# Reading a nanobody interface with NPY3

An arginine on a helix of NPY3, a phototropic-responsive NPH3 family protein from Arabidopsis thaliana, met all three binding loops (CDRs) of the starting nanobody. Its side chain offered a positive charge, hydrogen-bond donors and a hydrocarbon stem for rings to lean on.

Target sequence: DWWVEDLAELSIDLFKRVVSTIRRKGGVLPEVIGEALEVYAAKRIPGFMIQNDDNDDEEDVMEQRSLLETLVSMLPSEKQSVSCGFLIKLLKSSVSFECGEEERKELSRRIGEKLEEANVGDLLIRAPEGGETVYDIDIVETLIDEFVTQTEKRDELDCSDDINDSSKANVAKLIDGYLAEISRIETNLSTTKFITIAEKVSTFPRQSHDGVYRAIDMFLKQHPGITKSEKKSSSKLMDCRKLSPEACAHAVQNERLPLRVVVQILFFEQVR

Starting nanobody: AVQLQASGGGFVQPGGSLRLSCAASGFEFDNYDMNWFRQAPGKEREFVSSISSSGYSTYYADSVKGRFTISRDNSKNTVYLQMNSLRAEDTATYYCAAQWGFEPSEYQYWGQGTQVTVSS

A model of the two together, with the target as the first chain:
Amino acid sequence: DWWVEDLAELSIDLFKRVVSTIRRKGGVLPEVIGEALEVYAAKRIPGFMIQNDDNDDEEDVMEQRSLLETLVSMLPSEKQSVSCGFLIKLLKSSVSFECGEEERKELSRRIGEKLEEANVGDLLIRAPEGGETVYDIDIVETLIDEFVTQTEKRDELDCSDDINDSSKANVAKLIDGYLAEISRIETNLSTTKFITIAEKVSTFPRQSHDGVYRAIDMFLKQHPGITKSEKKSSSKLMDCRKLSPEACAHAVQNERLPLRVVVQILFFEQVR
Amino acid sequence: AVQLQASGGGFVQPGGSLRLSCAASGFEFDNYDMNWFRQAPGKEREFVSSISSSGYSTYYADSVKGRFTISRDNSKNTVYLQMNSLRAEDTATYYCAAQWGFEPSEYQYWGQGTQVTVSS
């Protein structure tokens, strides 16, 4: 809408006053308010579309922190009002500008409600300076935990199983892809962390376990120093019976896998 | 059957642009990194660009950096190569390839290619 673009030219104080007035009067869908917030953030927050270079100017950081906290406070509560991608960009900015814990918790809760809509790239959130990893893995664990917690509540309330299964399947695919990507990038990713994340979604429905296998293989390839016990533990994440013929063919020639796993795959191929 | 169908090639003047597409079927596209290679007559096949399975990480040969952009749409099982500021030396058959890992020895599937000719 044309007025959405015009609002992005306003100072944050004026933007807040105008949006508050529009919401008070009613007649504007929450989705339109969400769009106005997204357009404003994209225009006024440096590097919002791409998590950017560090800004060490304390005054700039404090100004951006205040602006960002104001935008988070203005988010409509309605689930459909904002996209998961927008919420994740707000979370990325909140980490960069050191926003308060309350804002981060609220963003995480909202992201968890619609995690199935995220892409792998959305989950690649830069870690704070001085960390052991390039990307913040703990924040992703938090997002998965929020999703799991909310899904369990819906199961208790006898919500539609088909809707929950579809969401779980999408999140499983998302997390399998995330693990593959982070395994490629992070030489310091521990076996314990990899397994912990994978186990959170291990029981979710999947069309096949090819994605899980690929994540395991990428992890093993980038971490050649892991122990035999760690290889065994990682390999238990996949069900060899659920591998496609393509994945089985690849796996039986894969020297990174424990021999026991290769034998299991060969056995199941004969029974097929 | 696995199929990688490259298209979008053609005849273009120096400085022009083309967008290549490679549509995939018969495998789980989302589990593969996608690559573009090219081969000029009488030369060996050379790497052009790659994009990770998620679309997040991209890589480019030095000769094309800043001029070419790789992208993918996993909902359409398609990888793209936007080629700008084309030069005569970009003339080649362009191939897409699906890759399990990130090393060259792990290319699983190859497309047939599409011809790009840059000439005045």

Every structure and binding outcome here was estimated by computation, and none was measured. Residues are numbered sequentially along each chain, without an antibody numbering scheme.

That arginine, target R214, formed a salt bridge with binder D33 and lay against binder W100. Nearby, the nanobody's CDR2 serines hydrogen-bonded to target E181, and its CDR3 glutamates reached target K221 and R256. All substitutions below were in the nanobody, and each design was compared with the best one up to that point, called the working design.

## 1. F102Y + E106D

F102Y + E106D was predicted to be harmless but no improvement, so the starting sequence remained the working design. Binder Y102 kept phenylalanine's packing against target R184, M218 and K221 and added hydrogen bonding to R184. The shorter D106 lost the glutamate's salt bridges to target K221 and R256. Gain and loss may have cancelled.

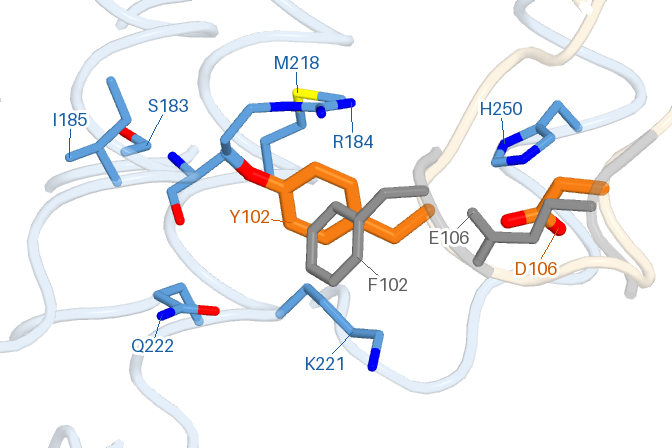
F102Y + E106D near target R184, M218, K221 and H250, with old side chains in gray, new ones in orange and target residues in blue. Throughout, dashed lines are the polar contacts of just the one model drawn; some don't hold up in repeat predictions, and the text doesn't count them.

## 2. E28Q + F102Y

E28Q + F102Y was predicted to be helpful and became the working design. Binder E28 had hydrogen-bonded to target S208 but sat against the similarly charged D210, whereas neutral Q28 only grazed target Q207. Binder Y102 lay against target M218 and K221, with a backbone hydrogen bond to the lysine. Relief of charge repulsion may have contributed, although neither substitution was tested alone.

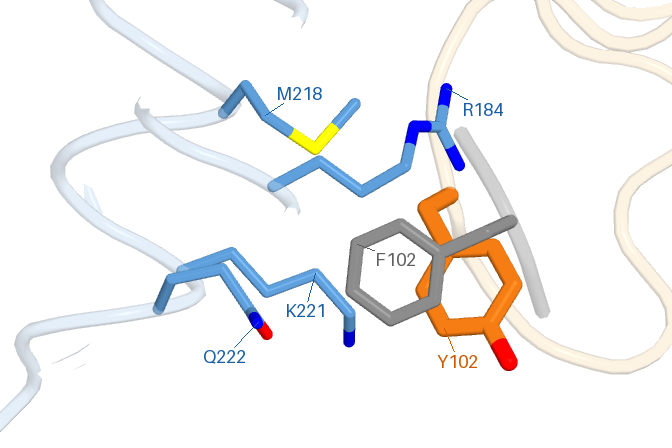
F102Y beside target R184, M218, K221 and Q222.

## 3. Y56W

On its own, Y56W was predicted to be helpful, and it was carried forward. In CDR2, tyrosine had rested against target L124, Y135, E181 and I185 and hydrogen-bonded to Y135. Tryptophan gave up that bond and the I185 contact but reached target G121. Its broader ring may have better covered the surface left open by glycine's lack of a side chain.

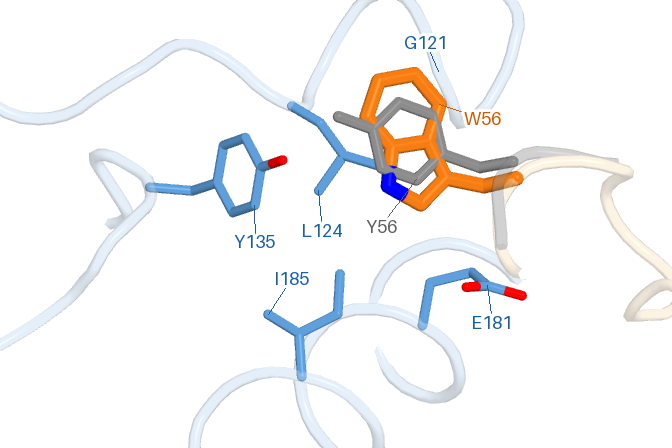
Y56W among target G121, L124, Y135, E181 and I185.

## 4. D33Y + S52T + W56N

The combination D33Y + S52T + W56N was predicted to be very harmful and was discarded. Binder D33 had formed salt bridges with target R184 and R214. Uncharged Y33 could not, though it touched R214 and hydrogen-bonded to target E181. Binder T52 lost serine's bond to E181, and the small N56 exchanged tryptophan's whole patch for target V120.

The nanobody also shifted, and its S54 and S57 lost their bonds to E181. Removing both a charge pairing and a broad aromatic contact plausibly unsettled the interface, but the individual effects could not be separated.

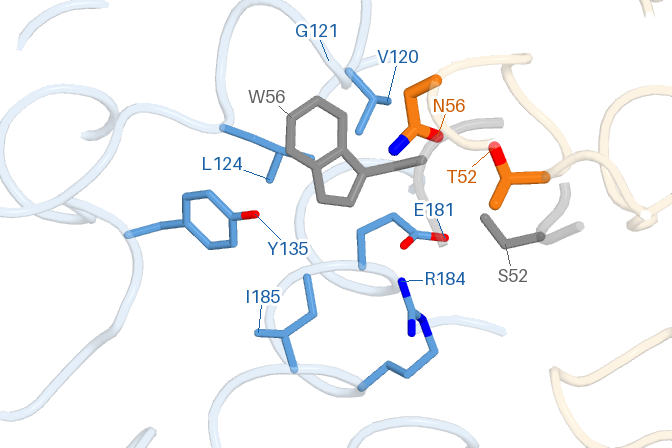
W56N and S52T with target V120, L124, Y135, E181 and R184.

## 5. Q28D + W56Y + W100F

Q28D + W56Y + W100F was predicted to be helpful, and all three substitutions entered the working design. Binder F100 retained tryptophan's contacts with target D210, Y213, R214, A247 and H250, including the backbone hydrogen bond to R214, but no longer reached E246. Binder Y56 recovered its bond to target Y135, while D28 had no lasting partner.

Because W56Y reversed an earlier gain, the benefit may have come from elsewhere, perhaps an easier fit of the smaller ring at position 100. The contacts did not settle this.

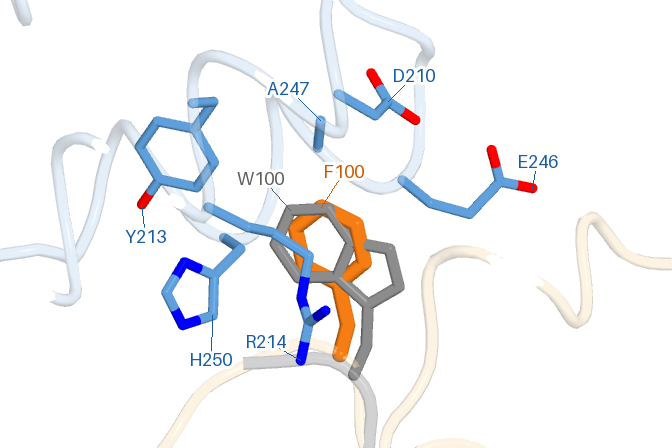
W100F surrounded by target D210, Y213, R214, E246, A247 and H250.

## 6. N35G + S52T + Y56W

Predicted to be harmless, N35G + S52T + Y56W left the working design in place. Binder position 35 made no stable target contact before or after. T52 preserved the hydrogen bond to target E181, as suits a side chain that shares serine's hydroxyl, and W56 covered much the same patch as tyrosine. Threonine was therefore tolerable here, suggesting that it was not the main problem in design 4.

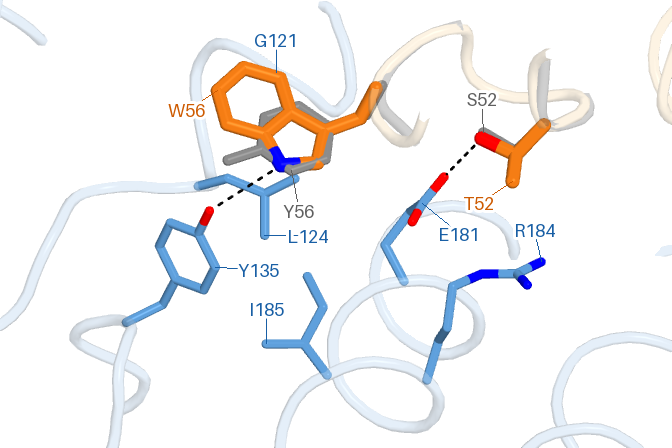
Y56W and S52T near target G121, L124, Y135 and E181.

## 7. N35G + S53N + Y56W

N35G + S53N + Y56W was also predicted to be neutral and was not kept. Binder N53 hydrogen-bonded to target R214 as serine had, G35 had no steady partner, and W56 lay against target G121, L124 and E181. Binder D33 lost its salt bridge to target R184 with no net penalty, hinting that this particular pairing was dispensable here.

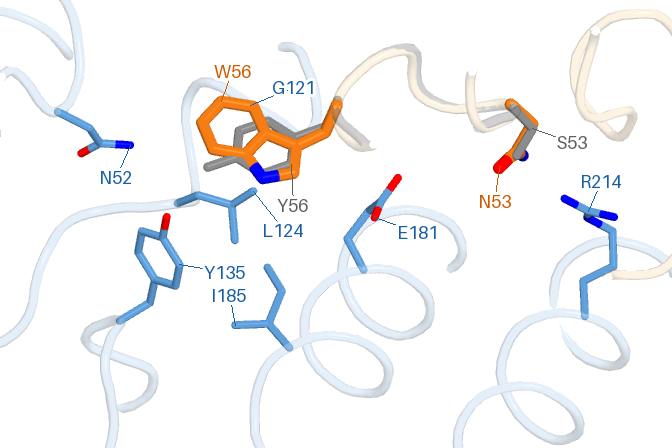
Y56W and S53N with target G121, L124, E181 and R214.

## 8. Y59E + G101L

Y59E + G101L was predicted to be harmful and was dropped. Binder Y59 had hydrogen-bonded to target R184, which E59 scarcely reached despite its complementary charge. In CDR3, G101 had only brushed target R214 and H250, whereas leucine pressed against Y213, R214 and D217. Neighboring binder Y102 lost its hydrogen bond to the backbone of R214.

The cost may have come from the missing bond at position 59, or from crowding the loop with a nonpolar side chain beside charged residues.

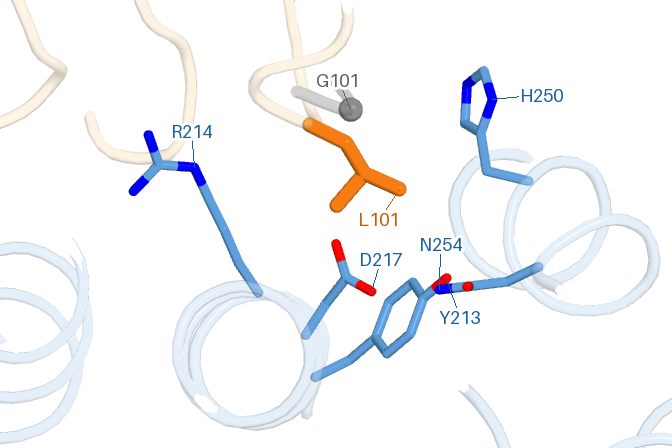
G101L beside target Y213, R214, D217 and H250.

## 9. F100Y + E106V

The pair F100Y + E106V was predicted to be strongly harmful and was rejected. Binder Y100 kept most of phenylalanine's packing and added a hydrogen bond to the backbone of target D210. V106, having no polar side chain, lost glutamate's bond to target H250. Meanwhile, binder Y102 traded its contacts with target R214 for R184.

A hydroxyl must shed water to enter an interface, so a new hydrogen bond need not bring a net gain. That cost, the valine or the altered loop contacts could each have contributed.

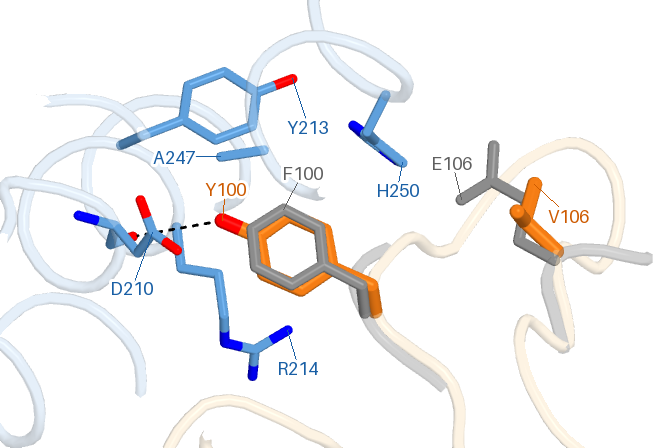
F100Y + E106V near target D210, Y213, R214, A247 and H250.

## 10. N35G + S53Q

N35G + S53Q was predicted to be harmless, with no gain to carry forward. Binder Q53 maintained the hydrogen bond to target R214, and G35 again made no lasting contact. Serine, asparagine and glutamine can all offer arginine an oxygen, which may explain why length mattered little at position 53.

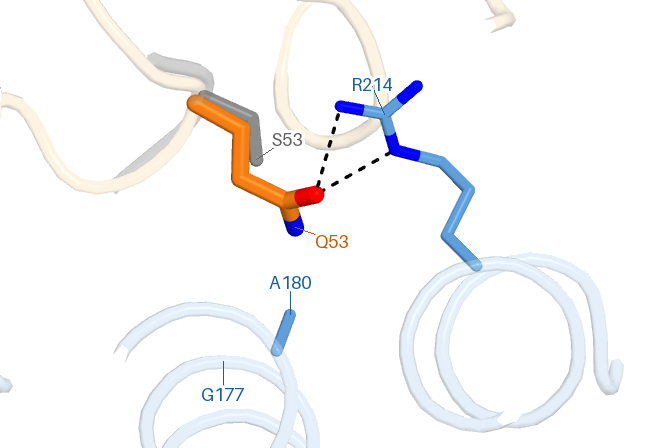
S53Q with target G177, A180 and R214.

## 11. N35G + Y56W + Q108R

N35G + Y56W + Q108R was predicted to be slightly helpful and became the working design. Binder Q108 had lacked a steady partner, but the longer, positive R108 formed a salt bridge with target E246, and binder Y109 gained a hydrogen bond to the same glutamate. W56 occupied its familiar patch without tyrosine's bond to target Y135, and G35 stayed unengaged.

Since N35G and Y56W had appeared together in neutral designs, the E246 contacts were a plausible, though unproven, source of the small gain.

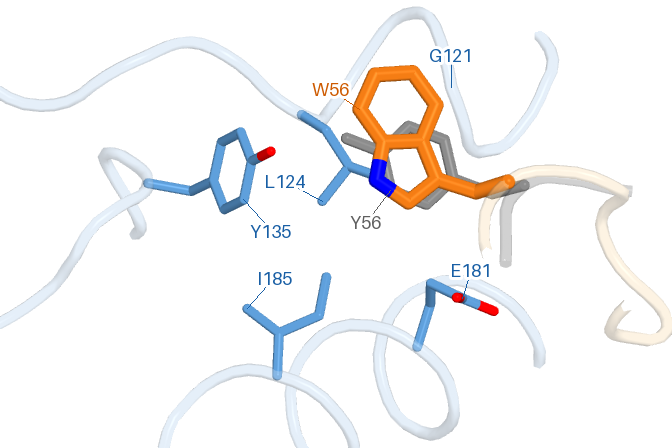
Y56W against target G121, L124, Y135, E181 and I185.

## 12. S105D + R108Q

S105D + R108Q was predicted to be harmless and was not adopted. Binder position 105 had no consistent target contact as either serine or aspartate. Restoring Q108 removed the salt bridge to target E246, and binder Y109 lost its bond there too. The contacts did not explain why this cost so little, and the result cautioned against giving R108 much credit.

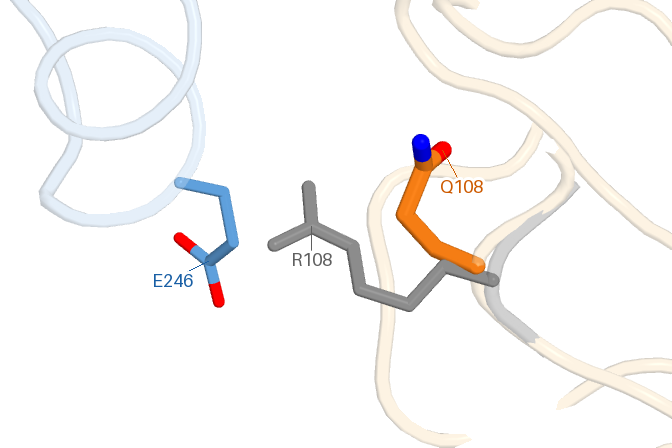
R108Q beside target E246.

## 13. W56Y

The single substitution W56Y was predicted to be neutral, so tryptophan stayed. Tyrosine kept contact with target G121, L124 and E181, reached I185 and hydrogen-bonded to Y135. Elsewhere, binder R108 lost its salt bridge. Tryptophan's advantage in design 3 apparently depended on the rest of the sequence, since here either ring served.

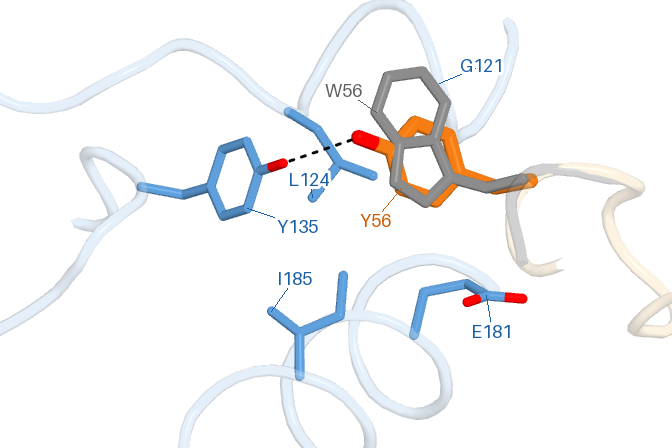
W56Y among target G121, L124, Y135, E181 and I185.

## 14. E106Q + Y107F + R108Q

Together, E106Q + Y107F + R108Q were predicted to be harmless, leaving the working design unchanged. Binder Q106 preserved the hydrogen bond to target H250, and Q108 replaced the salt bridge to target E246 with a hydrogen bond. Neither ring at position 107 steadily engaged the target. Polar groups thus seemed sufficient at positions 106 and 108, even without charge.

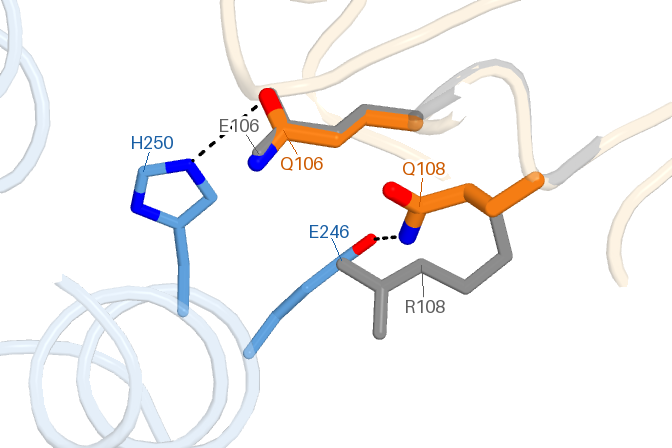
R108Q and E106Q with target E246 and H250.

## What NPY3 wants from a binder

The best overall was design 11, which differed from the start by E28D + N35G + Y56W + W100F + F102Y + Q108R. It was predicted to bind far better than the starting nanobody, with a confidently modelled interface.

Final nanobody: AVQLQASGGGFVQPGGSLRLSCAASGFDFDNYDMGWFRQAPGKEREFVSSISSSGWSTYYADSVKGRFTISRDNSKNTVYLQMNSLRAEDTATYYCAAQFGYEPSEYRYWGQGTQVTVSS

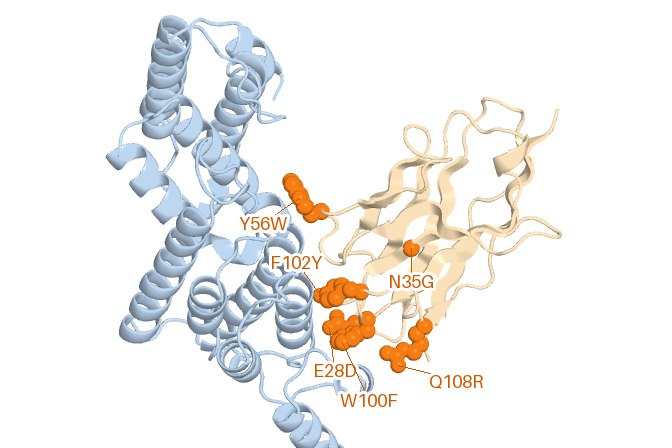
The final complex, with NPY3 in pale blue, the nanobody in pale orange and side chains that differ from the start as orange spheres.

The predictions favored a binder that surrounded target R214, with an acid at position 33, a hydrogen-bond acceptor at 53, phenylalanine at 100 and tyrosine at 102. In CDR2, they favored small hydroxyl side chains at 52, 54 and 57 facing target E181, tyrosine or tryptophan at 56 over target G121, L124 and Y135, and tyrosine at 59 reaching target R184. Binder D30 and E103 supplied further salt bridges, although they, like S54 and S57, were never varied. Polar residues at 106 and 108 suited target H250 and E246.

The predictions disfavored removing the acid at 33 together with the ring at 56, pairing glutamate at 59 with leucine in place of G101, and combining tyrosine at 100 with valine at 106. These warnings apply to the combinations tested. Each created new contacts while disrupting others around target R214, which suggests that an added contact should always be weighed against those it displaces.